# Editing a minibinder against RlmB

The target is the bacterial 23S rRNA (guanosine(2251)-2'-O)-methyltransferase RlmB.

Target sequence: MTEYLYGHHSVIECMRAGRRKIHEIFLVDPDKNPEIVSLARSQKIPLKHVEKHFIEKQVRDFKHQGIAAKVDSYSYVDFDDLDFEKTPSFIIACDSMTDPQNFGALCRSAYCFGVEAILLPKDRSVEVTPAVVATSAGACEHLKISRVVNLVRSLESLKEKGYWIFAADQKAKNKLEHLKTYDKVVVVAGSEGEGLRPLVSKCCDDSFSIPMKGNFDSLNVAQAMTIVCYELSKRGPSPLKN

Starting binder sequence: MDLEEEARRMVDEYIAEYGEDVEDPPEFAAEMLLALTAEYRRRLAATGLSPDEQEDQLIEARRHIRKFVLEWVDRRQ

Folding the sequences together gives this model.
Amino acid sequence: MTEYLYGHHSVIECMRAGRRKIHEIFLVDPDKNPEIVSLARSQKIPLKHVEKHFIEKQVRDFKHQGIAAKVDSYSYVDFDDLDFEKTPSFIIACDSMTDPQNFGALCRSAYCFGVEAILLPKDRSVEVTPAVVATSAGACEHLKISRVVNLVRSLESLKEKGYWIFAADQKAKNKLEHLKTYDKVVVVAGSEGEGLRPLVSKCCDDSFSIPMKGNFDSLNVAQAMTIVCYELSKRGPSPLKN
Amino acid sequence: MDLEEEARRMVDEYIAEYGEDVEDPPEFAAEMLLALTAEYRRRLAATGLSPDEQEDQLIEARRHIRKFVLEWVDRRQ
């Protein structure tokens, strides 16, 4: 099974991550893409100079930037292969998330702030598609994303691995910064209008709120998770940058 | 003794025995949760319940244990 990645960041991060086979790279203007050309040569990936029309046949998103790659399907990580011994650890569990734009933005934030893994339900959920990779600026290629048959069972298994499981709730007494107390944390992100499924909600050990001064009821889920990812990135020895 | 009271007793006894001079309450809590969950699982294995019934009861007991452990950690923050 193959698909077409498109755009500079999608293609170059796929090449850098090296986690799925790249069959061929298509460039409208190789001279404007010297890093992709260099990586393709060093990785012995076939590179083809093509007209813009060729890419447009394969990719419906007009933001392809004259760059496409034929690749294998996205390489999900089996849940049991995740590293549960690393500390501190932060895992995001998505429940009923279906919007590719929200998911792509969430992936970008997760990568930027060192999220250990993302869990998705196998059914009725977003998938890592070329559009999601593009929205994430290629971050999906570096992340450990696991598709699970039963999210409730995966969350219960994480409890046995020492994780605390939290849900966002604007009415919660505990504030987001309190979660930094714990070394192993799961945050469950729900759908934009439906919240968490009842059995998933019952798995959560507690809830937290993000303090806000404005009168809006909530943030968009991707925005909220960016704030969560940043706050939790402050756990442990962490020189974010000099 | 109902499940909630049993969970409270298990947590209180563990803290009484091992909880003196705890320097890192969240780390101690993680160790306590693993130990108490394993102990409760051993008790269930002796009951003759089916594997599915054992898992259901473990999940319920663990929610109570985790509630009391989380409350103990929160008070020490």

Nothing here is measured; every structure and outcome is a computed prediction.

## Design 1: R41S, R62N, R63K

What happens when three binder arginines become serine, asparagine and lysine?

Result: A large predicted loss, so the starting binder remains the working design. Before the edits, R41 on helix 2 forms a salt bridge with target E160. On helix 3, R62 pairs with target E156 and E160, while R63 sits near target K159 and K202. The variant cannot be placed reliably. Removing the glutamates' partners may matter, but no edit is isolated.

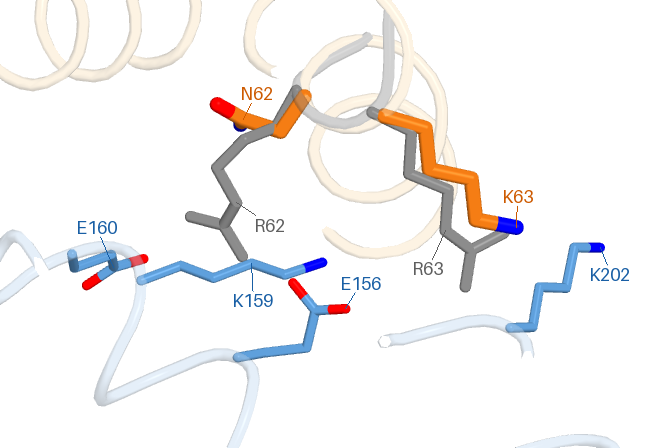
R62N and R63K are overlaid on the earlier pose, with old side chains gray, new ones orange, and target E156, K159, E160 and K202 blue. In every panel, a dashed line is a polar contact in that particular model; a bond that most other predictions lack is treated as absent in the text.

## Design 2: L33Q, R66M

How does the binder fare with a polar glutamine at 33 and a nonpolar methionine at 66?

Result: The predicted effect is strongly negative, and both edits are dropped. Binder L33 and R66 both lie against target W164. R66 also hydrogen-bonds to the target's Y163 backbone and pairs with its D205. Methionine cannot supply those polar links, a possible reason that no dependable pose emerges.

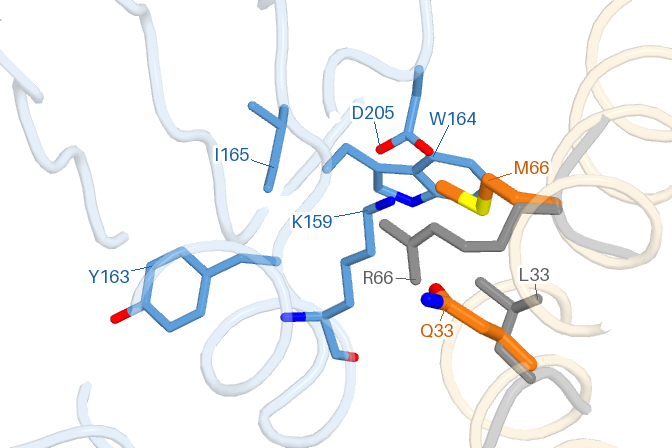
R66M and L33Q are overlaid on the earlier pose near target K159, Y163, W164 and D205.

## Design 3: R62M, R66Q

What follows from making these two helix 3 positions neutral?

Result: The pair brings a large predicted loss and is set aside. Neither replacement can form the arginines' salt bridges to target E156, E160 and D205. That may explain the outcome, though the variant's placement is too uncertain to show new contacts.

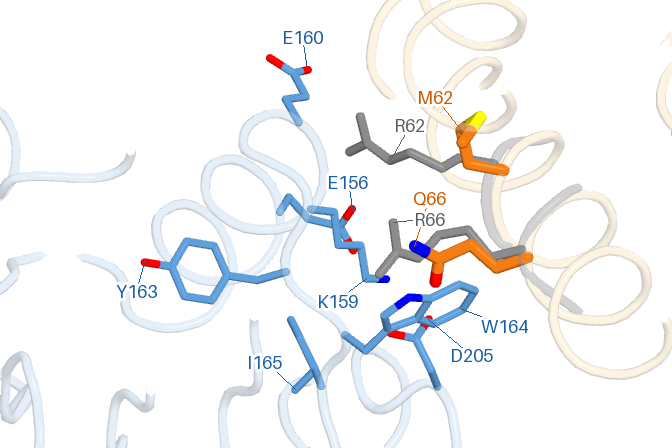
R66Q and R62M are overlaid on the earlier pose beside target E156, E160, W164 and D205.

## Design 4: L34F, V73I

How do larger hydrophobic side chains affect the interface?

Result: The predicted effect is negative, and the working design stands. Binder L34 grazes target E160, whereas F34 has no lasting contact. I73 rests on target Y182, as valine does, but binder L70 loses touch with target D206. The added bulk may shift the fit.

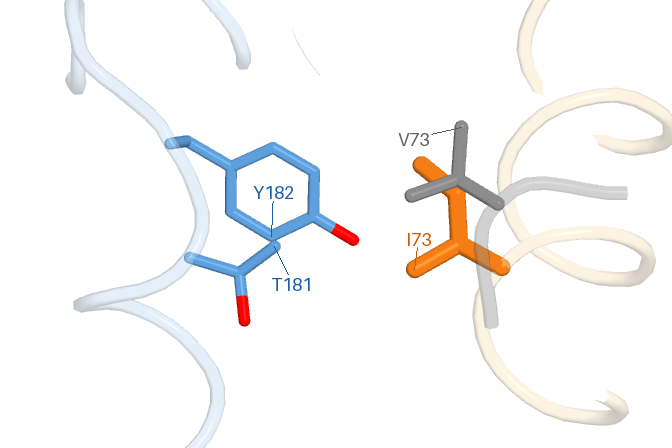
V73I appears with target T181 and Y182.

## Design 5: P26H, R62Y, R63D

What do histidine at 26, tyrosine at 62 and aspartate at 63 do together?

Result: They give a large predicted loss, and none is kept. The edits replace a proline that rests on target T181, remove R62's salt bridges and put an acid near the target's lysines. That last change looks attractive by charge alone, but with no trustworthy pose and two accompanying edits, its contribution is unknown.

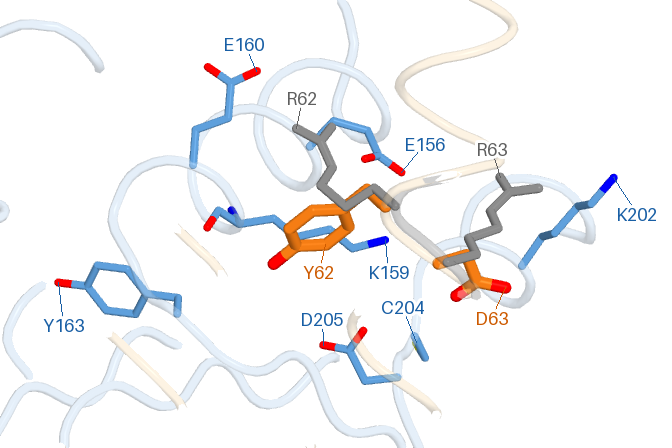
R62Y and R63D are overlaid on the earlier pose among target E156, K159, E160 and K202.

## Design 6: R62N

What does asparagine at 62 do by itself?

Result: The predicted effect is neutral, and R62 stays. N62 gives up the salt bridges to target E156 and E160 and finds no steady partner, so those bridges appear dispensable here. Design 1's loss therefore probably involves R41S, R63K or the edits in combination.

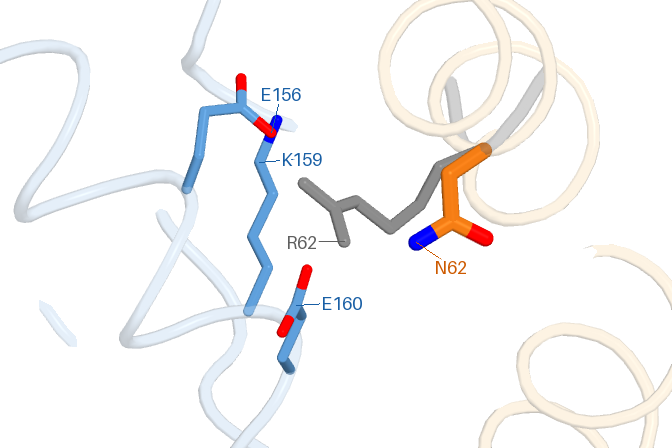
R62N is shown beside target E156, K159 and E160.

## Design 7: R63Y

How does tyrosine compare with arginine near the target's lysines?

Result: This is a predicted loss, so R63 remains. Tyrosine removes a positive charge near target K159 and K202 but only brushes K202. Elsewhere, binder D74 loses its hydrogen bond to target Y182. A poorer fit may outweigh any relief from repulsion.

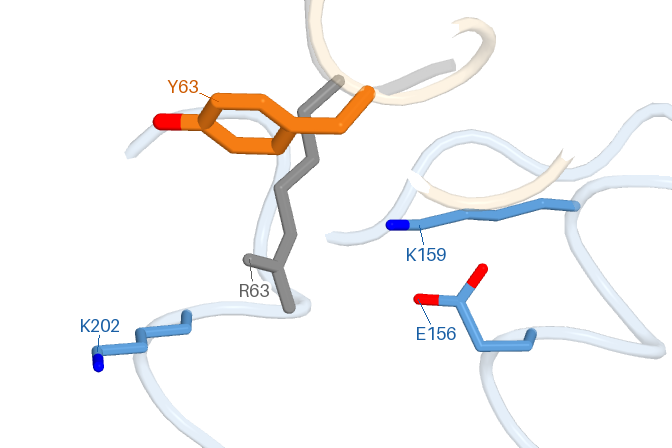
R63Y is drawn with target E156, K159 and K202.

## Design 8: L33F

What happens with an aromatic ring at binder position 33?

Result: The predicted effect is sharply negative, and leucine is retained. L33 sits against target W164, while the phenylalanine variant has no reliable pose. Aromatic rings often pack well together, but this site may lack room for another.

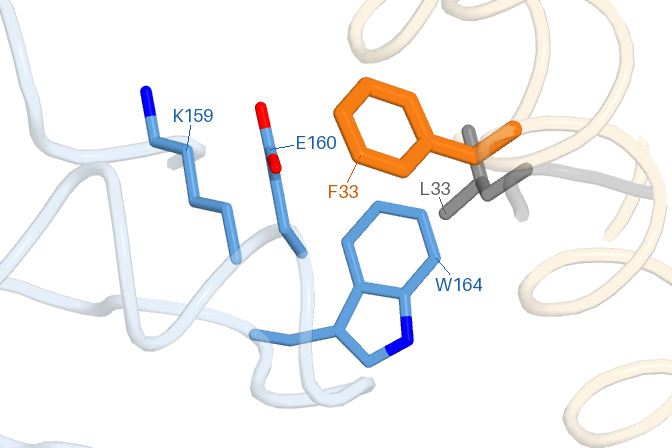
L33F appears near target K159, E160 and W164.

## Design 9: D74R

What comes of reversing a charge near the end of helix 3?

Result: A predicted gain, and D74R enters the working design. D74 hydrogen-bonds to target H178 and Y182 but lies near the negative target D206. R74 trades those bonds for a salt bridge with D206. Turning repulsion into attraction is the likely benefit.

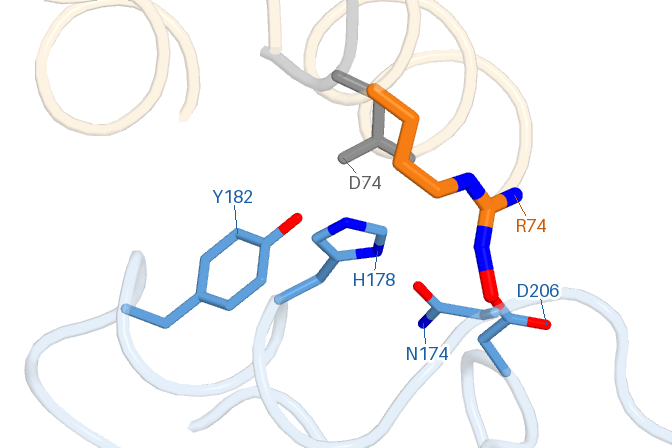
D74R is shown among target N174, H178, Y182 and D206.

## Design 10: L33Q, L70I

How does glutamine at 33 fare alongside isoleucine at 70?

Result: The predicted effect is positive, and both edits carry forward. Q33 preserves leucine's contact with target W164. I70 still touches target W164 and Y182, but exchanges D205 and D206 for F166, a plausibly better partner for a hydrophobic side chain. Binder R74 also reaches target N174. Neither edit can take sole credit, though the tolerance of Q33 here points toward R66M as the trouble in design 2.

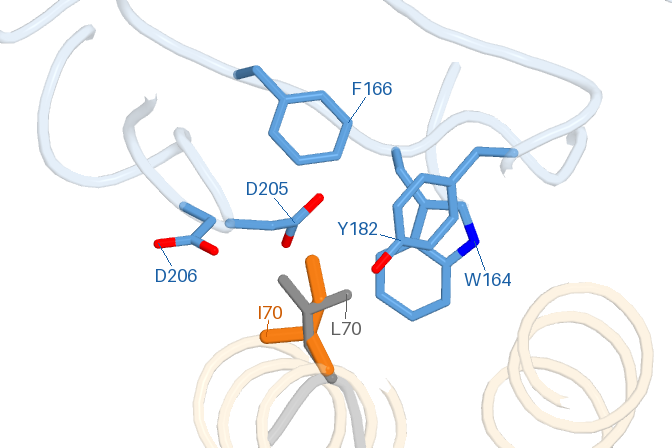
L70I is drawn with target W164, F166, Y182, D205 and D206.

## Design 11: E27P

Does a proline at 27, early in helix 2, make a difference?

Result: The prediction is essentially unchanged, and E27 stays. Glutamate only skims target K241 and proline makes no persistent contact, so little seems to be at stake.

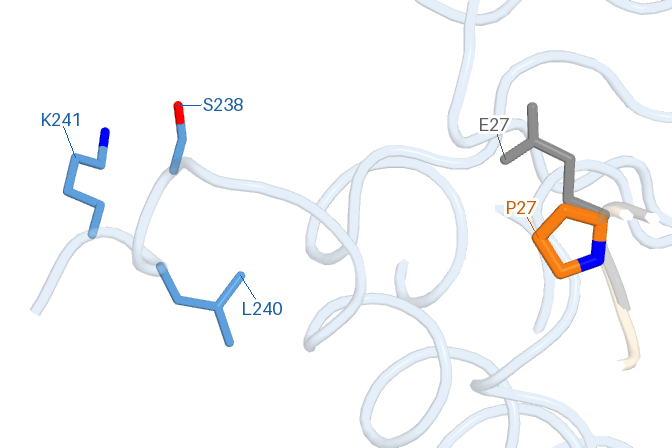
E27P appears with target S238, L240 and K241.

## Design 12: P26A, Q77R

What is the effect of alanine at 26 and arginine at the binder's tail?

Result: There is no clear predicted gain or loss, and neither edit is adopted. A26 keeps proline's contact with target T181 but not Y182. R77 replaces glutamine's hydrogen bond to target T181 with bonds to N174 and H178. Binder I70 swaps target Y182 for D205, and binder R74 leaves target N174. These exchanges may cancel out.

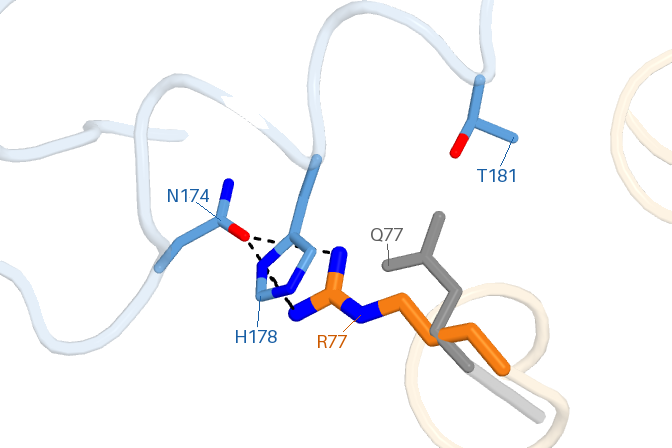
Q77R is shown beside target N174, H178 and T181.

## Design 13: Q33L, R63L, R66F

What if all three positions become hydrophobic?

Result: A large predicted loss leaves the working design as it is. There, Q33 touches target W164, R63 now pairs with target E156, and R66 links to target Y163 and D205. The variant has no credible pose. Losing the arginines' polar interactions is a plausible cause, since earlier working designs accommodate L33.

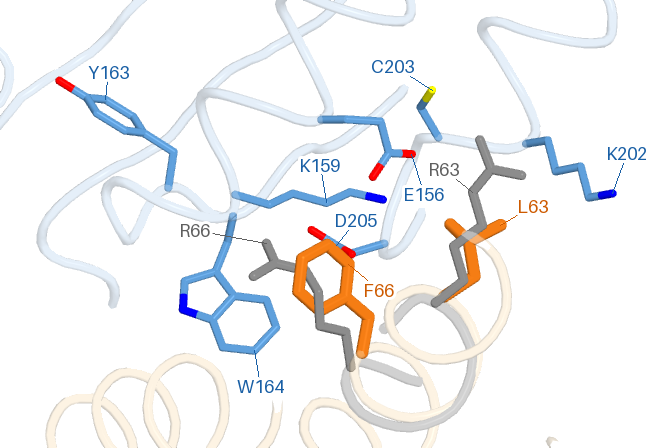
R66F and R63L are overlaid on the earlier pose near target E156, Y163, W164, K202 and D205.

## Design 14: P26S, A30N, Q77F

How do two small polar residues in helix 2 combine with a terminal phenylalanine?

Result: Together they yield a predicted gain and join the working design. S26 keeps proline's contact with target Y182, leaves T181 and meets D183, hydrogen-bonding to its backbone. Where A30 grazes target W164, N30 rests on target G162. F77 loses glutamine's contacts with target H178 and T181.

Binder P25 and A29 now touch target T181 and W164, respectively, although binder D24 nears the like-charged target D183 and I70 leaves target Y182. Helix 2 may be seated better, but the edits' separate roles are unresolved.

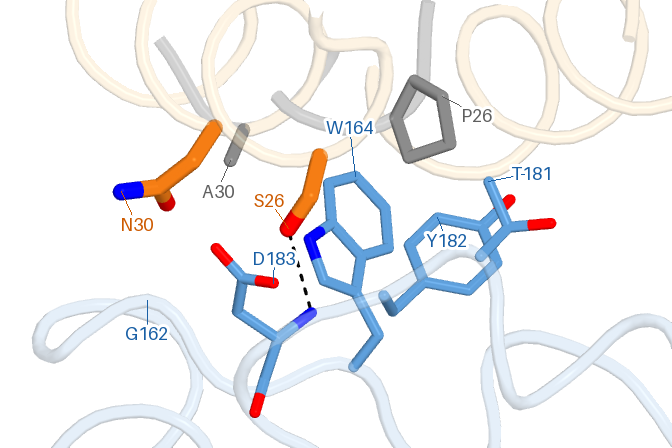
P26S and A30N appear with target G162, W164, T181, Y182 and D183.

## Design 15: S26H, R66L

What happens with histidine at 26 and leucine at 66?

Result: The predicted effect is strongly negative, and both edits are discarded. Histidine may crowd the spot where S26 meets target Y182 and D183, and leucine cannot reproduce R66's polar links to target Y163 and D205. Without a reliable pose, both explanations remain tentative.

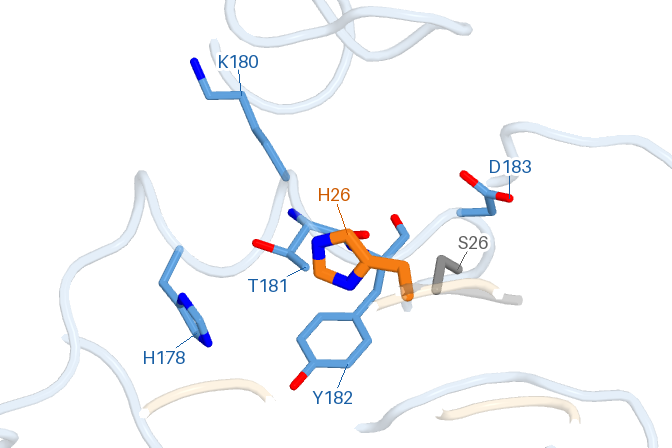
S26H is overlaid on the earlier pose beside target T181, Y182 and D183.

## The final design

Design 14 is the best overall, a large predicted gain over the start. It carries P26S, A30N, L33Q, L70I, D74R and Q77F.

Final binder sequence: MDLEEEARRMVDEYIAEYGEDVEDPSEFANEMQLALTAEYRRRLAATGLSPDEQEDQLIEARRHIRKFVIEWVRRRF

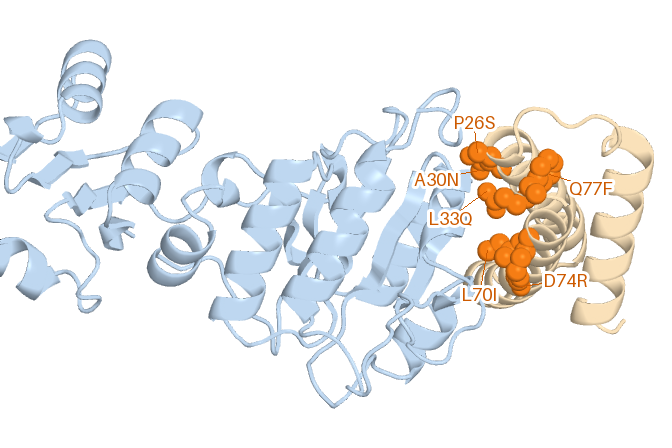
The final complex shows the target in pale blue and the binder in pale orange, with side chains that differ from the start as orange spheres.

## What this target wants

The predictions favor modestly sized side chains around the target's aromatic patch. Binder A29, Q33, V69 and I70 surround target W164, with I70 also reaching target F166 and V73 covering target Y182. Position 33 accepts leucine, or glutamine alongside I70, while phenylalanine brings a large predicted loss.

Around that patch, they favor arginine facing target acids. The cleanest evidence is binder R74 opposite target D206. Binder R66, linked to target D205 and the Y163 backbone, also looks important: every design replacing it suffers a large predicted loss, though always with other edits present. R41 opposite target E160 has weaker support, and R62 can become asparagine with little predicted change. At the start of helix 2, the small polar residues S26 and N30 are favored as part of a set with F77.

The predictions argue against an acid at 74, tyrosine at 63 and added bulk at 34 and 73 together. Histidine at 26 is also suspect, though it is never tried alone.